# Reshaping a nanobody against a bacterial ASCH domain-containing protein

The target, a bacterial ASCH domain-containing protein: MGQWLLVRQKSTGKAEPEKIYKGVGAMKAITIREPWASMIADGKKMIEVRTWKTRHRGKLLLCAGKRKPGPLAGLAFAVADLADVRPLRPTDRNKTGGIFIPGAYAWVLSNIKKIQPFPARGWPGIFDHPIN

The starting nanobody: QVQLQESGGGLVQAGGSLRLSCAVSGSSVDFIVTGWYRQAPGKQREFVASITSGGSTNYRDSVKGRFTISRDNAKNTVYLQMNSLKPEDTAVYYCNADGYRGIGPGSYADYWGQGTQVTVSS

Predicted structure:
């Protein structure tokens, strides 16, 4: 799935040589700033912390923000399953990278698979990222 | 009110060592990740090393085995031991502390020090 790097999300100019089913060619994505993105990639963090919740479940493209320097900054670096969104517990601290915010939500990531990183512009919230 | 105070920079011969310190003062903010970044003239600031409150470390590949980050929680201070220094390590080194303060918008606590110069002569 993450092997669509050769076909850019902006389809200006040249026609696409292969007929891939359009209309369903986007994946939900989120932006996570460094150093938290690198912790996910290293298996040191598997719960993302947000002050808001979503009904989305399933595939989630993980992008690292550019605001703070880091090995993954500005890149999409993994695909995970968003398995659950629930109230954050103090006992989650060892899976969040140490983060605990009373009243926040735990976004539980499973099946985190690193991909060949590629440049991706991050946006606030959950956004659609083209897949080709 | 939060301040990060770097110290320990200076001029050193290639192959030499320096230890940088970063003391965090002035707040009850819960900093979860503290680390070092550097910026050479004409280059973008780059990540060097980080340490979590739980002791997990991460390093830029080019400094692995030469630099060691550590934390003294009693002094609220983070250290960067830099060994086998090379001229390419010459830069201004910045301490950074990242974490959360409270809940809701603006709860991020991302603070930077003023920087300390490290110059490695050949």
């Amino acid at each position: 799935m993450g092997q669509w790097l050769l076909v850019r999300q902006k389809s200006t100019g040249k026609a696409e040589p292969e007929k891939i089913y359009k209309g369903v060619g986007a994946m939900k994505a989120i932006t996570i700033r460094e150093p938290w993105a690198s912790m996910i990639a290293d298996g040191k963090k598997m719960i993302e912390v947000r002050t808001w919740k979503t009904r989305h479940r399933g595939k989630l493209l993980l992008c690292a923000g550019k605001r703070k320097p880091g090995p993954l900054a500005g890149l999409a670096f993994a695909v995970a399953d968003l398995a659950d969104v629930r109230p954050l517990r103090p006992t989650d601290r060892n899976k969040t990278g140490g983060i605990f915010i009373p009243g926040a939500y735990a976004w539980v990531l499973s099946n985190i698979k690193k991909i060949q990183p590629f440049p991706a512009r991050g946006w606030p919230g959950i956004f659609d990222h083209p897949i080709n | 009110q939060v301040q990060l105070q770097e110290s320990g920079g200076g001029l050193v011969q290639a192959g030499g060592s320096l230890r940088l310190s970063c003391a965090v003062s002035g707040s009850s903010v819960d900093f979860i990740v503290t680390g070092w970044y550097r910026q050479a003239p004409g280059k973008q600031r780059e990540f060097v090393a980080s340490i979590t409150s739980g002791g997990s470390t991460n390093y830029r590949d080019s400094v692995k085995g030469r630099f060691t980050i550590s934390r003294d929680n009693a002094k609220n201070t983070v250290y960067l031991q830099m060994n086998s220094l090379k001229p390419e390590d010459t830069a201004v080194y910045y301490c950074n502390a990242d974490g959360y303060r409270g809940i809701g918008p603006g709860s991020y606590a991302d603070y930077w020090g003023q920087g300390t110069q490290v110059t490695v002569s050949s």

All structures and binding effects described here were predicted by computer, and none was measured in an experiment.

## Trial 1: G54→I + Y108→F

Predicted affinity was essentially unchanged by G54→I + Y108→F. In the binder's CDR2 loop, G54 had no stable partner, whereas isoleucine reached target G98. In CDR3, removing the hydroxyl of Y108 left a ring that only grazed target R33. A small gain may have offset a small loss, or neither mattered much. The starting sequence remained the working design.

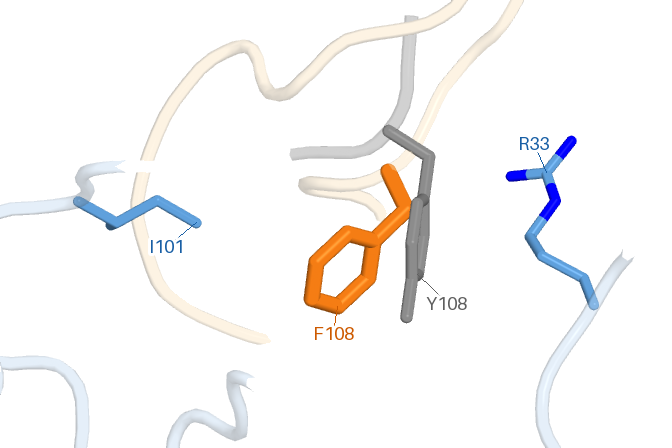
Y108→F beside target R33 and I101, with the old side chain in gray, the new one in orange and target residues in blue. Dashes in these pictures mark polar contacts in a single prediction; the discussion ignores those that don't recur across predictions.

## Trial 2: T52→N + Y100→F

T52→N + Y100→F lowered predicted affinity. T52 in CDR2 had rested against target M39, and Y100 in CDR3 against target I99 and I101. The variant could not be placed reliably on the target, so its contacts were unknown. Asparagine lacks threonine's methyl group and may suit methionine less well, but the lost tyrosine hydroxyl could also have mattered.

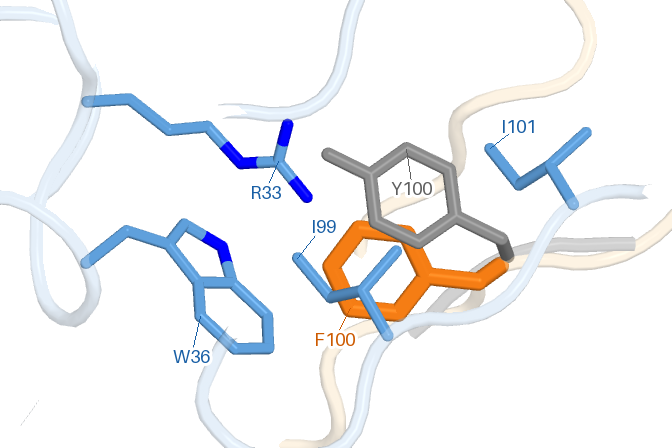
Y100→F overlaid on the working design's pose, with target R33, W36, I99 and I101.

## Trial 3: I32→L + D98→G

With I32→L + D98→G, predicted affinity fell. I32 in CDR1 had nestled against target W36, G98 and I99, while D98 in CDR3 formed salt bridges with target R33 and K68. No dependable binding arrangement emerged. Glycine cannot supply those salt bridges, a plausible cost, although leucine's different branching may also have fitted poorly.

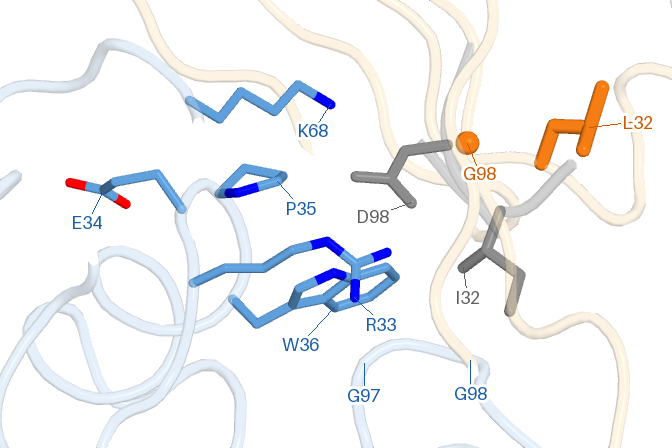
I32→L + D98→G overlaid on the working design's pose, near target R33, W36, K68 and G98.

## Trial 4: Y100→S + D110→P

The CDR3 pair Y100→S + D110→P gave lower predicted affinity. Serine removed the ring that had met target I99 and I101, and proline removed the charge that had paired with target R67. Proline also restricts the backbone. Any of these could explain the drop, but the variant's placement was too uncertain to tell.

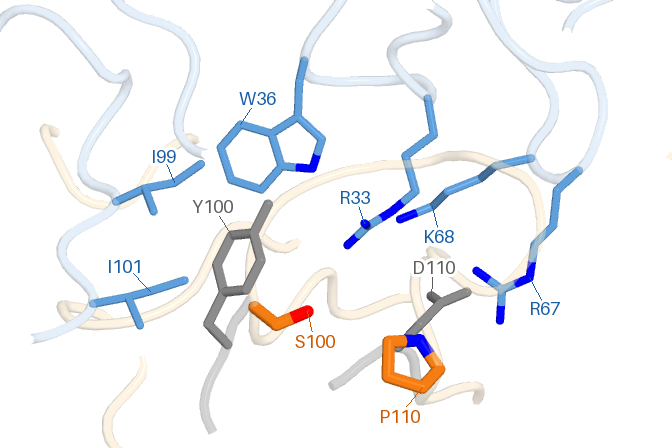
Y100→S + D110→P superimposed on the working design's pose, near target R67, K68, I99 and I101.

## Trial 5: D98→L + Y100→W

Predicted affinity dropped with D98→L + Y100→W, and the modelled complex was unreliable. Leucine offered no negative charge to target R33 and K68, the partners of binder D98. Tryptophan kept an aromatic ring at binder position 100, but may have been too bulky beside target I99 and I101.

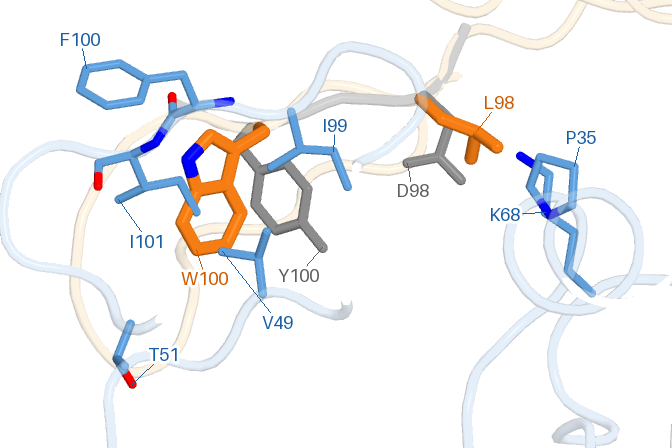
D98→L + Y100→W laid onto the working design's pose, near target P35, K68, I99 and I101.

## Trial 6: I32→L + I103→R

Combining I32→L + I103→R reduced predicted affinity. I103 in CDR3 had only brushed target I101 and P102, whereas binder I32 sat against target W36, G98 and I99. The new contacts could not be established. A second loss involving leucine hinted that this patch prefers isoleucine's shape, though placing a charged arginine near nonpolar residues may also have hurt.

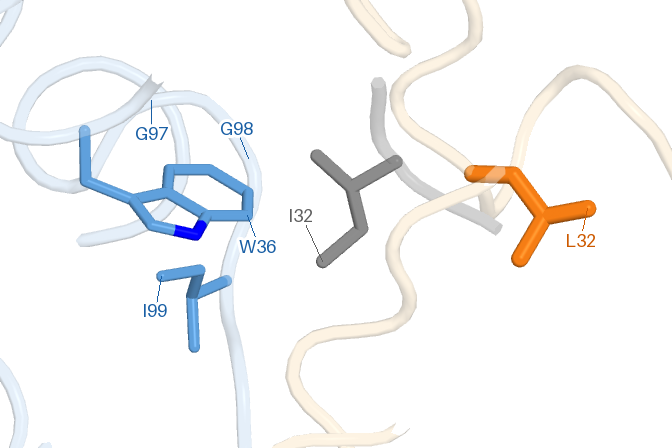
I32→L overlaid on the working design's pose, with target W36, G97, G98 and I99.

## Trial 7: T52→E + Y100→W

The T52→E + Y100→W variant had lower predicted affinity and no well-defined position on the target. Glutamate would bring a charge to the spot where threonine had touched the nonpolar target M39, and tryptophan might crowd target I99 and I101. Their effects could not be separated.

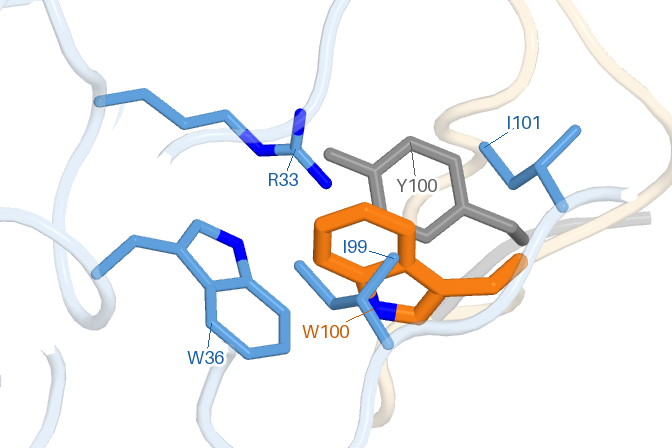
Y100→W superimposed on the working design's pose, with target R33, W36, I99 and I101.

## Trial 8: T57→S + N96→W

Predicted affinity was lower after T57→S + N96→W. T57 in CDR2 had made a backbone hydrogen bond with target K44, which serine could in principle keep. N96 in CDR3 had hydrogen-bonded to target K68, a role that bulky tryptophan would struggle to fill. That made N96→W the likelier cause, although there was no trustworthy complex to support the inference.

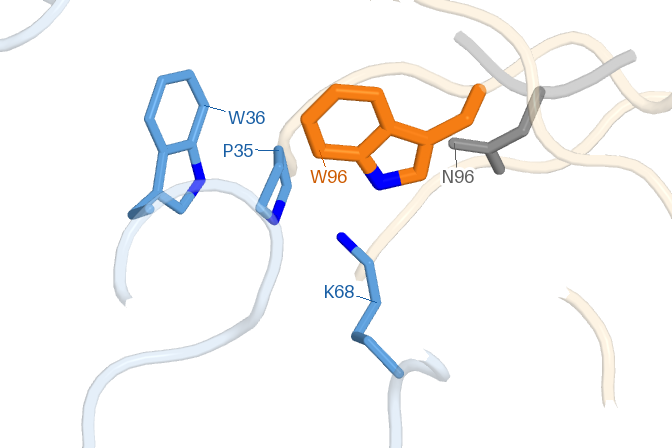
N96→W with target P35, W36 and K68.

## Trial 9: N58→D

On its own, N58→D lowered predicted affinity. This CDR2 asparagine had lightly touched target S38 and D42, and where the aspartate would sit remained uncertain. The two side chains are nearly the same size, so repulsion between the new negative charge and target D42 was a reasonable explanation.

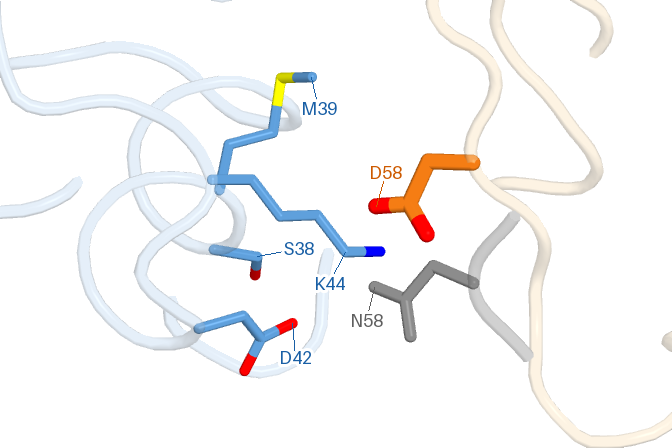
N58→D with target S38, M39, D42 and K44.

## Trial 10: G54→I + D98→E

Predicted affinity was much higher with G54→I + D98→E, and this variant became the working design. Binder I54 lay against target G97 and G98, where glycine had made no lasting contact. Binder E98 kept the salt bridge to target K68, though not the one to R33. Elsewhere, binder T52 gained contact with target W36, while binder Y100 lost target I99 and binder D110 lost target R67.

Isoleucine can cover the exposed backbone of a glycine-rich loop, and glutamate carries aspartate's charge on a longer arm. G54→I had brought no net gain in trial 1, which pointed toward glutamate or the combination, but neither substitution was tested alone.

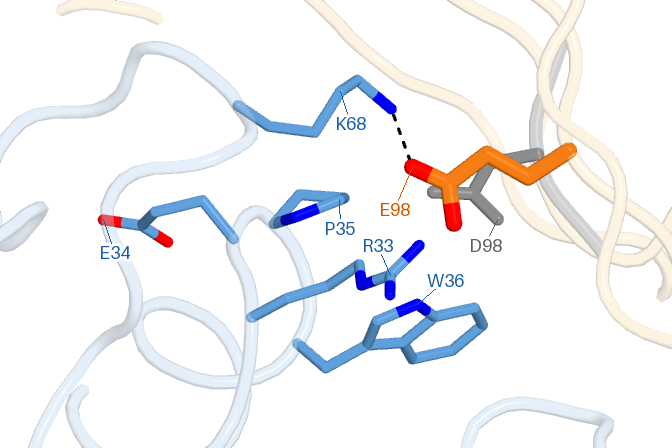
D98→E with target R33, E34, P35, W36 and K68.

## Trial 11: I103→L + D110→W

I103→L + D110→W led to lower predicted affinity. Leucine, like isoleucine, merely skimmed target P102. Binder D110, paired with target K68 in this comparison, gave way to a tryptophan lying against target R33, R67 and K68. Binder N58 and P105 gained contacts, but binder S53 lost a hydrogen bond to the backbone of target G98. The positively charged patch may be better served by an acid than by a large ring.

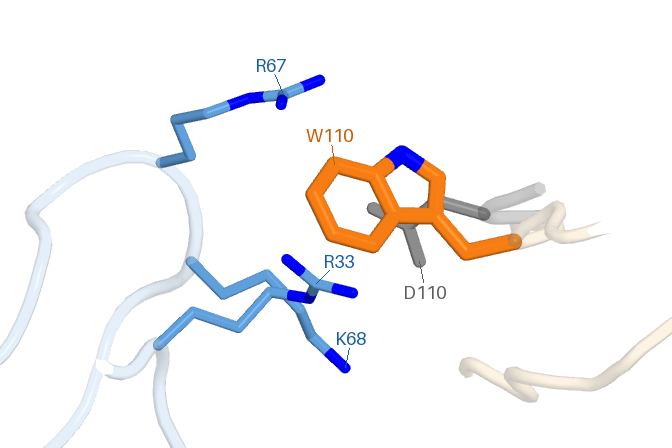
D110→W with target R33, R67 and K68.

## Trial 12: G106→D + Y108→F

G106→D + Y108→F raised predicted affinity, and both CDR3 substitutions were carried forward. Binder position 106 had no persistent target contact before or after, and F108 touched target R33 more lightly than tyrosine had. These contacts did not explain the gain. Binder P105 newly met target T51, so a shift in the loop was one possibility.

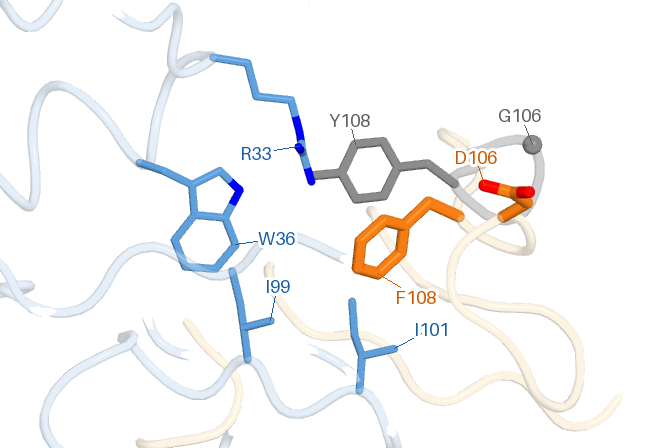
G106→D + Y108→F with target R33, W36, I99 and I101.

## Trial 13: N58→L

The single substitution N58→L made predicted affinity much higher and joined the working design. The asparagine, by now hydrogen-bonded to target K44, was replaced by a leucine that settled against target S38 and M39. The binder's framework residue F47 also gained contacts with target G70 and P71, as did binder S56 with target K44.

Together with trial 9, this suggested that the site rewards nonpolar contact near target M39 and disfavors negative charge near target D42. Giving up an exposed hydrogen bond can cost little, because water competes for it.

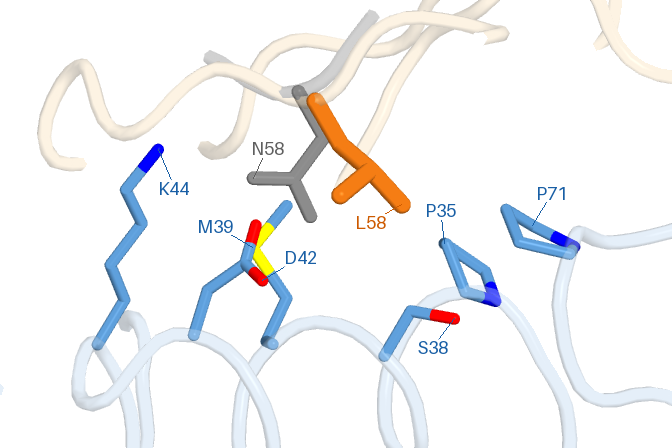
N58→L with target P35, S38, M39, D42, K44 and P71.

## Trial 14: S50→Y + T52→Q

Predicted affinity fell sharply with S50→Y + T52→Q. In CDR2, tyrosine pressed against target P35 and M39, which serine had scarcely reached. Glutamine kept threonine's contact with target M39 but exchanged target W36 for G97. Binder I32 gained target G98, while binder F47 lost target P69 and G70, and binder S56 lost target K44. Two larger side chains may have pushed neighboring parts of the interface apart.

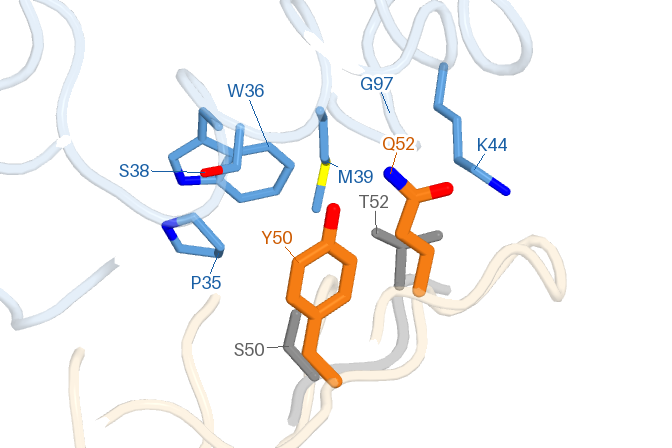
S50→Y + T52→Q with target P35, W36, S38, M39, K44 and G97.

## Trial 15: S50→I

S50→I left predicted affinity about the same and was not kept. Isoleucine made firmer contact with target P35 than serine had, binder L58 reached target D42, and binder Y100 hydrogen-bonded to target R33. However, binder V33, F47 and S56 lost contacts with target P35, P69 and K44, respectively. The gains and losses appeared to cancel.

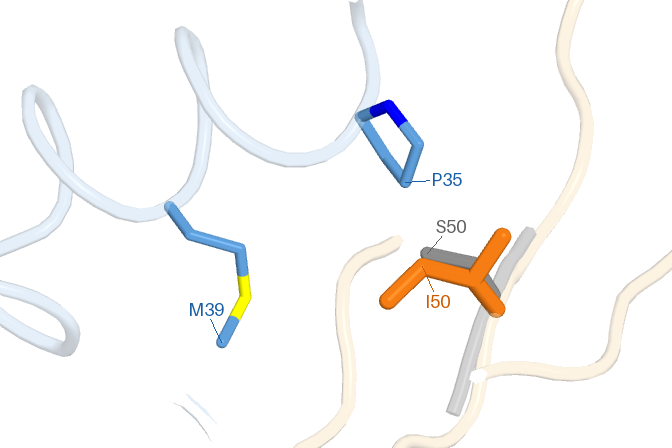
S50→I with target P35 and M39.

## Trial 16: I54→H + N96→D

With I54→H + N96→D, predicted affinity was much lower. Binder I54 had covered target N94, G97 and G98, whereas histidine met target R93 and G98. At binder position 96, the hydrogen bond to target K68 became a salt bridge. Histidine may have fitted the loop poorly, or another acid near binder E98 may have cost more in repulsion and lost hydration than the salt bridge returned.

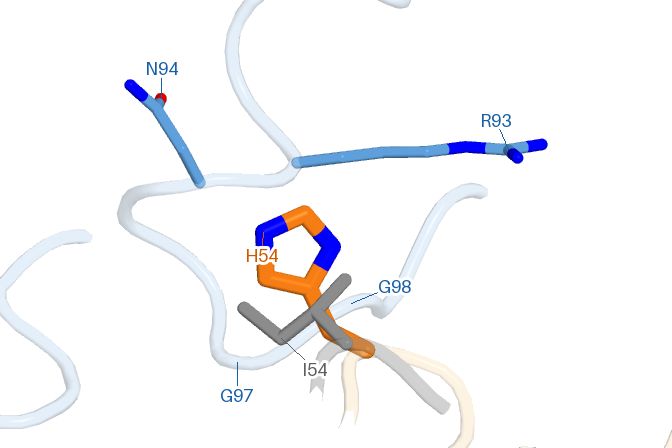
I54→H with target R93, N94, G97 and G98.

## The resulting design

The best design came from trial 13 and carried G54→I + N58→L + D98→E + G106→D + Y108→F. Its predicted affinity was much higher than the starting nanobody's, and its interface was modelled with confidence.

Its sequence: QVQLQESGGGLVQAGGSLRLSCAVSGSSVDFIVTGWYRQAPGKQREFVASITSIGSTLYRDSVKGRFTISRDNAKNTVYLQMNSLKPEDTAVYYCNAEGYRGIGPDSFADYWGQGTQVTVSS

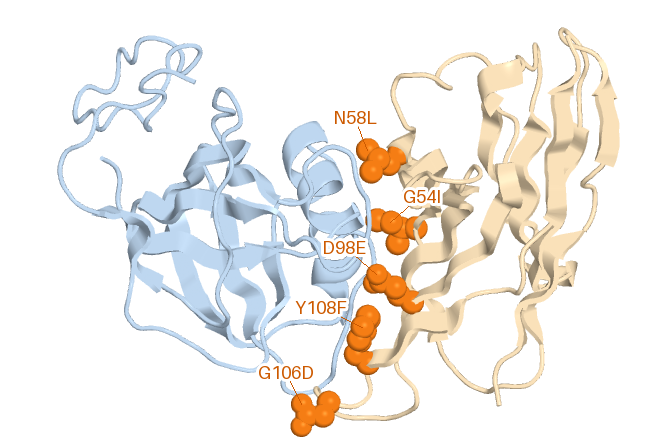
The whole final complex, with the target in pale blue, the binder in pale orange and the substituted side chains as orange spheres.

## What this target wants from a binder

The predictions favored nonpolar side chains of moderate size around target P35, W36, M39 and the G97–I99 loop. Binder I32, V33, I54 and L58 covered this surface along with the compact T52, and leucine at 58 had the clearest individual support. Aromatic rings extended the interface, with binder Y37 and F47 against the target loop around P69, Y100 against target I101 and F108 against target R33.

They also favored acids at binder positions 98 and 110, facing the target's basic patch. In the final model, E98 bridged target R33 and K68 and hydrogen-bonded to target W36, while D110 paired with target R67. Neutral hydrogen bonds linked binder N96, S53 and T57 to target K68, R93 and K44, respectively.

On the binder, the predictions argued against aspartate at 58. More tentatively, since these substitutions came in pairs, they disfavored removing the acids at 98 and 110, enlarging 50 and 52 together, and the replacements tried for I32, T52, I54, N96, Y100 and I103.